# Editing an antibody Fv against sporulation protein Cse60

Cse60 target sequence: MMKVKLFEESTSEYLEDAINDFLEKEDLLTIEEIKYQVTDIRAGLIFTALMLYEKNDRYYTKDVIDE

Starting Fv: VH: EVQLQQSGAELVKPGASVKLSCKASGYTFTDYAIYWVKQRPGQGPEWIGEIRPKTDKTKFNEKFKSKATLTVDKSSSTAYIQLSSLTSEDSAVYYCSSLIIDYRRPTLNAYWGQGTTLTVSS VL: DVVMTQTPKFLLVSAGDRVTITCKASQSIYKDIAWYQQKPGQSPKLLIYYADVRHTGVPDRFTGSGYGTDFTFTISAVQAEDLAVYFCQQYLKSQRTFGGGTKLEIK

Folding the sequences together gives this model.
């Protein structure tokens, strides 16, 4: 199932950190697309990313070994 | 109202360590980085480093990497700087500060603590 | 690191004089520069952000301009209460580097 995550930060370094933090916390994730945009908001630049991703479910077959 | 309230002045001997505090109120503590500034008389302000309370991630000016340690206590909304192996070169006023962009107005707001004077004297 | 080179370091002027202070960035910071006033014994106060936008309540005599690497800050008619140190700060990069400061004194 396709999901989206929006990231919004005041510097490109903060944006990179936010994206990497999200990826480190998610262990079964397929990234379909990242859309990057820098917008001038007259107080500074704002750095945004929209990530389209699928959260993959782990199919889990219990082993036949009973304990 | 946003406030950054710093701890009181310190007088310490060379070779000691000191821990300065910066208590934040009036905003969501975990939303914004807090950075520290060293200011000596007759010299420009120096950015020491920052900490992001949400993740505890730090970034440092290379000059201060071995001198300063940055931490936060989320439960008290307080940031700390620890300065080690103090020398007279560390005598300065130390500020905590945060830059906050209000995207809806928009505005940039700069918040500064009142500063903490550190005197290192033999 | 973005190095901010601020000139001059000192100004001694008369009330009513025009003051110009410059900051040069070692790489483009677009318009992400702030200017601060620091009166003796006080914390810095934000005057100008985004190169040329006055912060709330800042008098019209304070102005800024610039783009990319070259920025100016101007006080059009200096008043006695403007005695302070002034400095720039870039905020394009997370390491919020400062200019060296300009001490303004009034005769």
């Amino acid at each position: 199932m396709m999901k989206v995550k929006l990231f919004e930060e005041s510097t490109s370094e903060y944006l990179e950190d936010a994206i990497n933090d999200f990826l480190e916390k998610e262990d079964l994730l397929t990234i379909e697309e990242i859309k990057y945009q820098v917008t001038d908001i007259r107080a500074g630049l704002i750095f945004t990313a929209l990530m389209l991703y699928e959260k993959n479910d782990r199919y889990y077959t219990k082993d036949v070994i009973d304990e | 109202e946003v406030q950054l309230q710093q701890s009181g002045a310190e007088l310490v001997k060379p070779g000691a360590s000191v821990k300065l505090s910066c208590k934040a109120s009036g905003y969501t503590f975990t939303d914004y980085a807090i950075y520290w500034v060293k200011q000596r008389p007759g010299q420009g302000p120096e950015w020491i480093g920052e900490i992001r309370p949400k993740t505890d991630k730090t970034k440092f000016n290379e000059k201060f990497k071995s001198k300063a340690t940055l931490t936060v206590d989320k439960s008290s909304s307080t940031a700390y700087i620890q300065l080690s192996s103090l020398t007279s070169e560390d005598s300065a006023v130390y500020y905590c500060s945060s830059l906050i962009i209000d995207y809806r107005r928009p505005t940039l707001n700069a918040y500064w603590g009142q500063g903490t004077t550190l005197t290192v004297s033999s | 690191d973005v190095v901010m080179t601020q000139t001059p370091k000192f100004l001694l002027v008369s009330a009513g004089d025009r003051v110009t202070i410059t900051c040069k960035a070692s790489q483009s910071i677009y318009k992400d520069i702030a200017w601060y006033q620091q009166k003796p014994g006080q914390s810095p106060k934000l005057l100008i952000y985004y190169a040329d936008v006055r912060h709330t309540g800042v008098p019209d005599r304070f102005t800024g301009s610039g783009y990319g690497t070259d920025f100016t800050f101007t006080i059009s008619a200096v008043q006695a209460e403007d005695l302070a140190v002034y400095f720039c700060q870039q905020y394009l990069k997370s390491q919020r580097t400062f200019g060296g400061g300009t001490k303004l004194e009034i005769k």

The site has a largely acidic helix (Glu13, Tyr14, Asp17, Asp21) and a strand-and-loop segment, Asp40 to Phe47, that mixes charged and nonpolar residues. Antibody residues are marked VH or VL and numbered sequentially along each chain; unmarked residues belong to the target. Structures and binding effects alike come from computer models, not measurements.

At the outset, CDR-H2 faces the helix, while CDR-H3 and much of VL meet the strand-and-loop segment. Each round edits the reference, the best design so far, and is compared with it.

## Round 1: VH Thr55Ile + VL Arg96Pro

VH Thr55Ile + VL Arg96Pro leaves predicted binding about the same, so the starting Fv remains the reference. In CDR-H2, VH Ile55 packs against Asp17 and Asp21, where threonine only grazed Asp21. In CDR-L3, proline gives up arginine's faint contacts. Nonpolar bulk probably has little to offer two carboxylates.

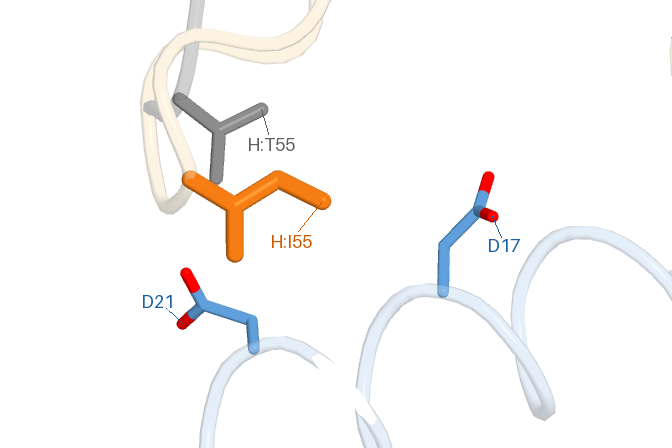
VH Thr55Ile beside Asp17 and Asp21, with the old side chain gray, the new one orange and target residues blue. These views use one predicted model apiece and draw its polar contacts as dashes; only those that persist from model to model count as bonds in the text.

## Round 2: VH Tyr103His + VH Thr107Ser

These two CDR-H3 edits finish level with the reference in the prediction and are dropped. VH Tyr103 packed on Ile41 and Ile46, whereas histidine hydrogen-bonds to Glu8, perhaps an even trade of nonpolar for polar contact. VH Ser107, like threonine, only brushes Ala43.

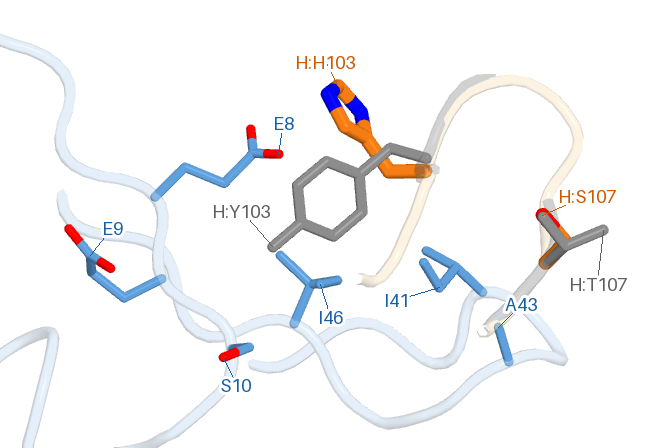
VH Tyr103His + VH Thr107Ser near Glu8, Ile41, Ala43 and Ile46.

## Round 3: VL Leu92Phe + VL Lys93Asn

With this CDR-L3 pair, the Fv is predicted to bind more weakly. VL Leu92 packed on Phe47, but phenylalanine merely skims Thr11 and Leu45. VL Asn93 is as peripheral as lysine was, though it removes a positive charge near Glu13. VH Arg52 switches its salt bridge from Glu9 to Asp17, and VH Lys59 loses its own to Asp17. Either edit could be responsible, and neither is kept.

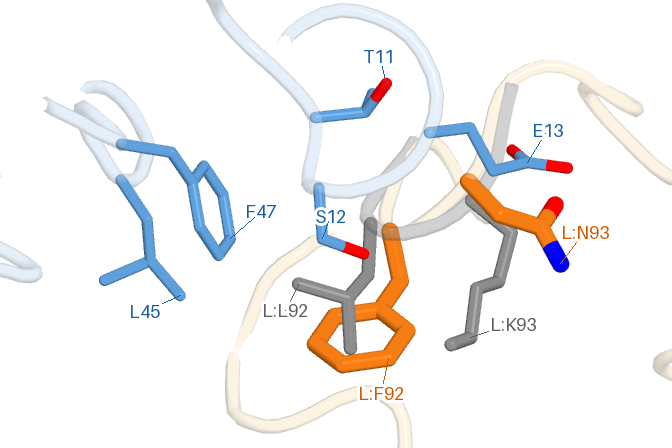
VL Leu92Phe + VL Lys93Asn near Thr11, Glu13, Leu45 and Phe47.

## Round 4: VH Tyr103Val + VL Tyr50His

Replacing these two tyrosines comes out ahead in the prediction, and both edits enter the reference. VH Val103 still packs on Ile41 and Ile46, and VH Ile101 now reaches Ile46 too. In CDR-L2, VL His50 covers less surface than tyrosine but keeps the hydrogen bond to Asp40 and the packing on Arg42 and Ala43. Smaller side chains may let this segment seat more snugly, although their contributions cannot be separated.

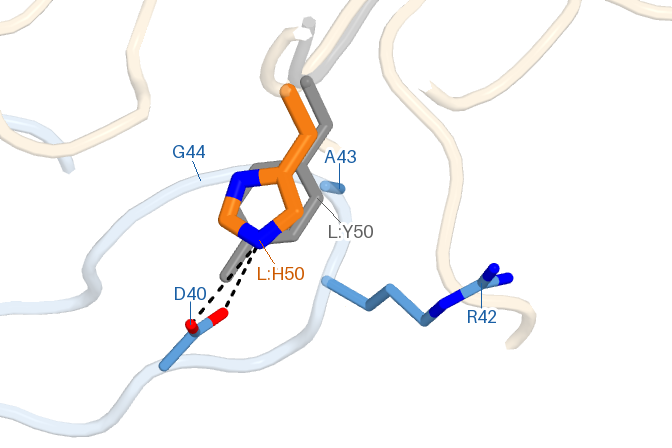
VL Tyr50His with Asp40, Arg42, Ala43 and Gly44.

## Round 5: VH Leu108Pro + VL Leu92Phe

The prediction puts VH Leu108Pro + VL Leu92Phe behind, and the reference stands. Both firm up marginal contacts: VH Pro108 packs on Ala43 and VL Phe92 on Leu45. However, VH Ile101 leaves Ile46 for Ala43, and VH Pro106 loses Ile41. Proline's backbone constraint may draw CDR-H3 away from the two isoleucines.

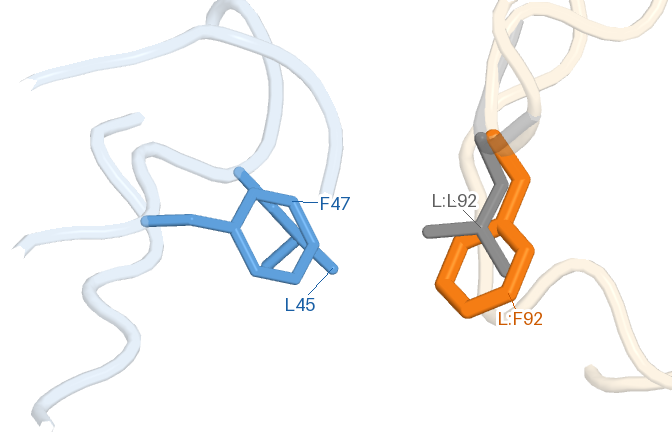
VL Leu92Phe beside Leu45 and Phe47.

## Round 6: VL Tyr30His + VL Tyr91Leu

This pair is predicted to bind more weakly and is discarded. In CDR-L1, VL His30 retains tyrosine's packing on Asp40 and Leu45 but not its hydrogen bond to Asp40. In CDR-L3, leucine has no hydroxyl to replace the bond from VL Tyr91 to the Ala43 backbone, and it makes no stable contact. VL Asp32 also loses its bond to the Leu45 backbone. Together, these losses plausibly loosen the hold on the segment.

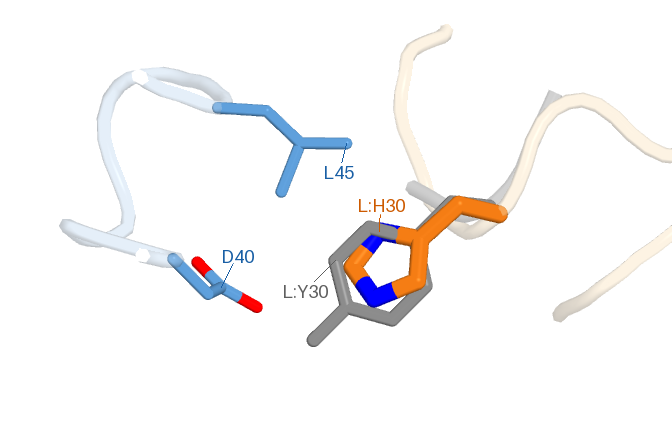
VL Tyr30His beside Asp40 and Leu45.

## Round 7: VH Lys57Arg + VL Ser94Asp

VH Lys57Arg + VL Ser94Asp is predicted to bind more tightly and becomes the reference. VH Lys57 formed a salt bridge with Asp21 alone, while arginine's broad guanidinium group bridges Asp17 as well. VL Ser94 packed on Tyr14; aspartate adds packing on Thr11 and Glu13, a hydrogen bond to Thr11 and a backbone hydrogen bond with Glu13. The combined gains apparently outweigh its negative charge sitting close to Glu13 and Asp17.

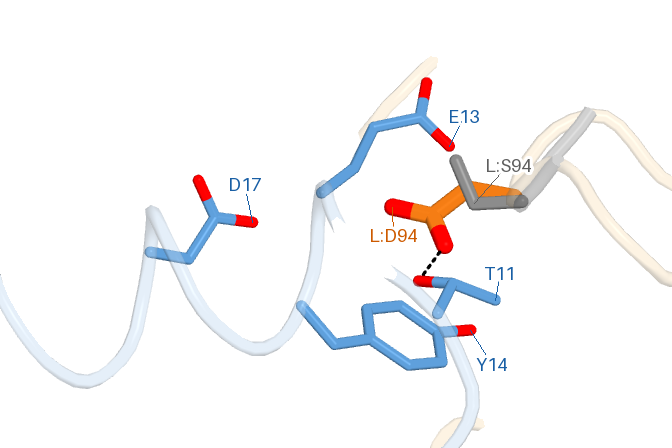
VL Ser94Asp with Thr11, Glu13, Tyr14 and Asp17.

## Round 8: VL Lys93Arg + VL Asp94Gln

Predicted binding holds steady with these CDR-L3 edits, so neither is adopted. VL Arg93 forms a salt bridge with Glu13, which lysine only grazed, and neutral VL Gln94 removes the like-charge contacts. Against that, aspartate's hydrogen bonds vanish, as does the bridge from VH Lys59 to Asp17. The gains and losses seem to cancel.

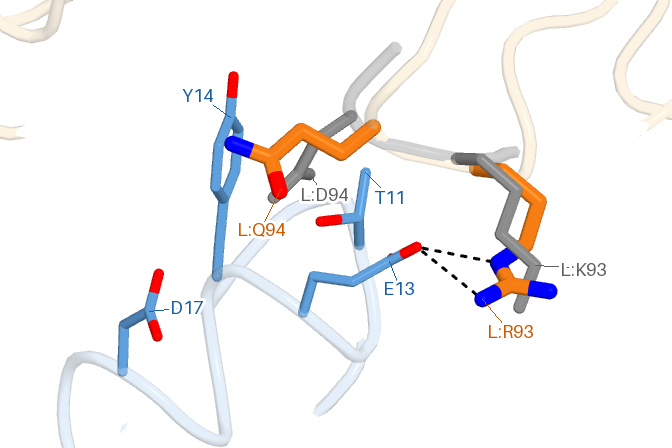
VL Lys93Arg + VL Asp94Gln with Thr11, Glu13, Tyr14 and Asp17.

## Round 9: VL Tyr30Asp + VL Asp32Phe

The Fv with these CDR-L1 edits falls far behind in the prediction and is rejected. No reliable bound arrangement emerges, so only the old contacts offer clues. Aspartate would put a negative charge where VL Tyr30 met Asp40 and Leu45. Phenylalanine might crowd Gly44 and Leu45, which VL Asp32 touched lightly.

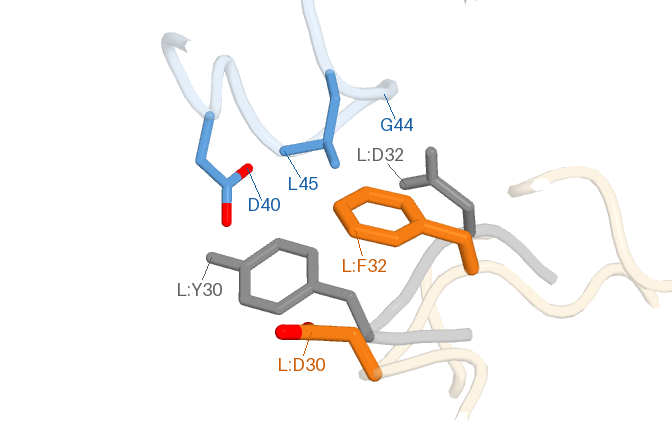
VL Tyr30Asp + VL Asp32Phe with Asp40, Gly44 and Leu45.

## Round 10: VH Leu108Met + VL His50Leu

Much weaker binding is predicted for this pair, and the reference is unchanged. Again the model cannot place the Fv with confidence. VH Leu108 had little contact beyond a touch on Ala43, so suspicion falls on VL Leu50, which cannot supply histidine's hydrogen bond to Asp40.

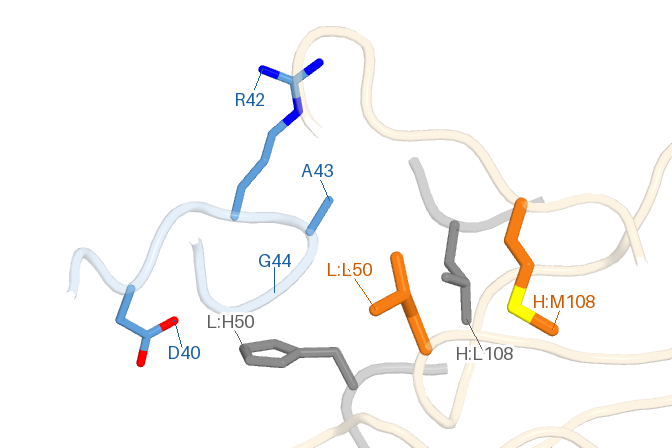
VH Leu108Met + VL His50Leu with Asp40, Arg42, Ala43 and Gly44.

## Round 11: VH Arg57Lys + VL His50Tyr

Restoring these two starting residues comes out behind in the prediction. VH Lys57 bridges only Asp21, giving up Asp17. VL Tyr50 keeps the Asp40 hydrogen bond and packs more widely than histidine, so more contact need not mean a better design. At least one of VH Arg57 and VL His50 appears to help, and both stay.

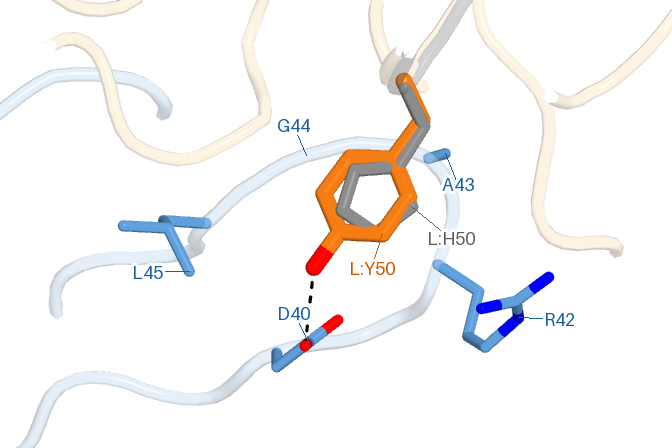
VL His50Tyr with Asp40, Arg42, Ala43 and Gly44.

## Round 12: VH Lys59Tyr + VL Tyr30His

This combination is predicted to bind far more weakly and is set aside. VH Tyr59 packs on Tyr14 and Asp17, but replaces lysine's salt bridge to Asp17 with a hydrogen bond. VL His30 again lacks the bond to Asp40, and VL Asp94 loses its bonds with Thr11 and Glu13. Removing a positive charge beside so many carboxylates may contribute, though round 8 lost the same bridge without a net cost.

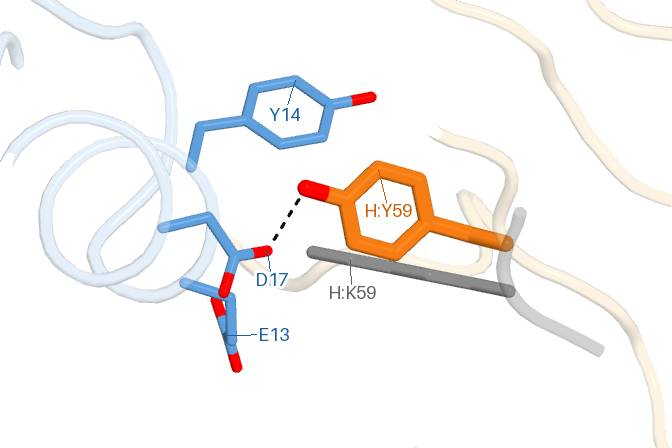
VH Lys59Tyr with Glu13, Tyr14 and Asp17.

## Round 13: VH Glu50Ser + VH Arg57Asp

These CDR-H2 edits land far behind in the prediction and are not retained. VH Ser50 hardly reaches Tyr14, losing glutamate's hydrogen bond and packing. VH Asp57 faces Asp17 and Asp21 with a like charge, so arginine's salt bridges probably give way to repulsion.

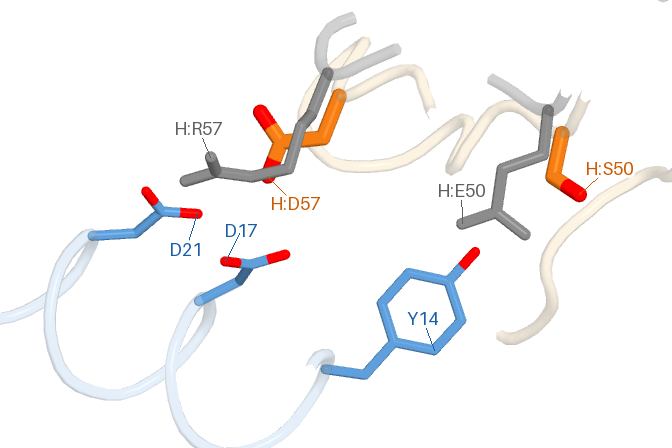
VH Glu50Ser + VH Arg57Asp with Tyr14, Asp17 and Asp21.

## Round 14: VL Asp32Val + VL Leu92Phe

With VL Asp32Val + VL Leu92Phe, the Fv comes out ahead in the prediction, and both edits join the reference. Each new side chain packs on Leu45, which the old ones barely reached. Nonpolar cover for this leucine seems to compensate for VL Tyr30 losing contact with Asp40 and VL Lys31 approaching the like-charged Arg42. VL Phe92 accompanied setbacks in rounds 3 and 5, so valine may supply the benefit, or the two may work together.

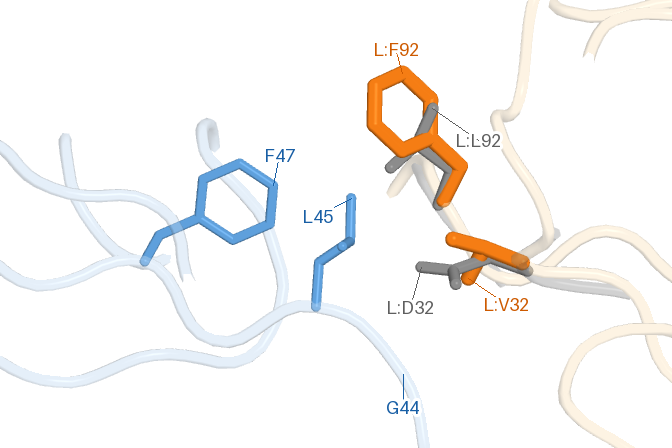
VL Asp32Val + VL Leu92Phe with Gly44, Leu45 and Phe47.

## Round 15: VH Glu50Lys + VL His50Asp

Predicted binding drops sharply with this pair, and the reference is kept. The model settles on no dependable complex. VH Lys50 cannot accept a hydrogen bond from Tyr14 as glutamate can, and VL Asp50 would confront Asp40 with another carboxylate. Either mismatch could explain the result.

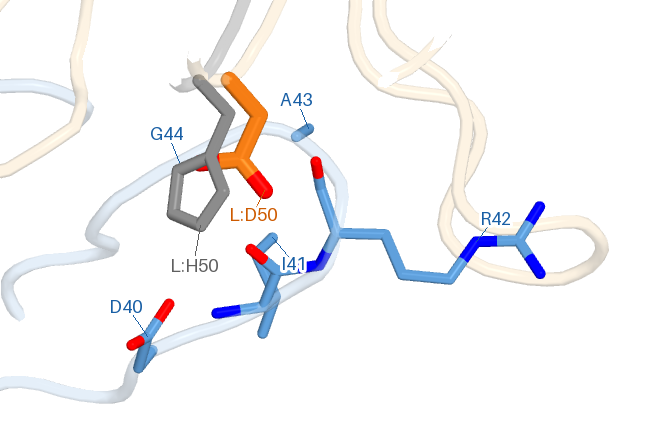
VL His50Asp with the segment from Asp40 to Gly44.

## The final design

The round 14 design is the best overall and is predicted to bind far more tightly than the starting Fv, with a confidently modelled interface. It carries VH Lys57Arg + VH Tyr103Val + VL Asp32Val + VL Tyr50His + VL Leu92Phe + VL Ser94Asp.

Final Fv: VH: EVQLQQSGAELVKPGASVKLSCKASGYTFTDYAIYWVKQRPGQGPEWIGEIRPKTDRTKFNEKFKSKATLTVDKSSSTAYIQLSSLTSEDSAVYYCSSLIIDVRRPTLNAYWGQGTTLTVSS VL: DVVMTQTPKFLLVSAGDRVTITCKASQSIYKVIAWYQQKPGQSPKLLIYHADVRHTGVPDRFTGSGYGTDFTFTISAVQAEDLAVYFCQQYFKDQRTFGGGTKLEIK

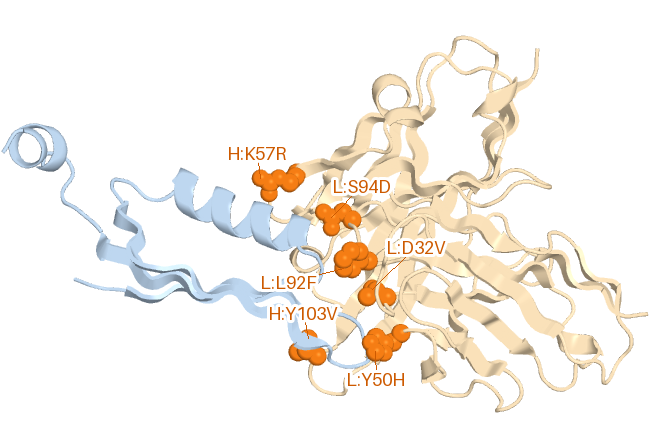
The final complex, with Cse60 pale blue, the Fv pale orange and the changed side chains as orange spheres.

## What Cse60 wants from a binder

Along the helix, the predictions favor positive side chains facing Asp17 and Asp21, supplied by VH Arg57 and VH Lys59, and a hydrogen-bond acceptor for Tyr14 at VH 50. VL 94 suits a polar residue, even an acidic one if it makes compensating hydrogen bonds.

On the strand-and-loop segment, they favor aliphatic packing on Ile41 and Ile46 from VH Ile101 and VH Val103, and nonpolar cover for Leu45 from VL Val32 and VL Phe92. Polar anchors complete the fit: VL His50 for Asp40 and VL Tyr91 for the Ala43 backbone. Tyrosine is also worth keeping at VL 30, since every design replacing it falls behind.

The predictions argue against placing carboxylates opposite Asp40 or at VH 57, and against removing the hydrogen-bonding groups at VH 50, VL 50 or VL 91. Because the edits come in pairs, each of these preferences remains an inference.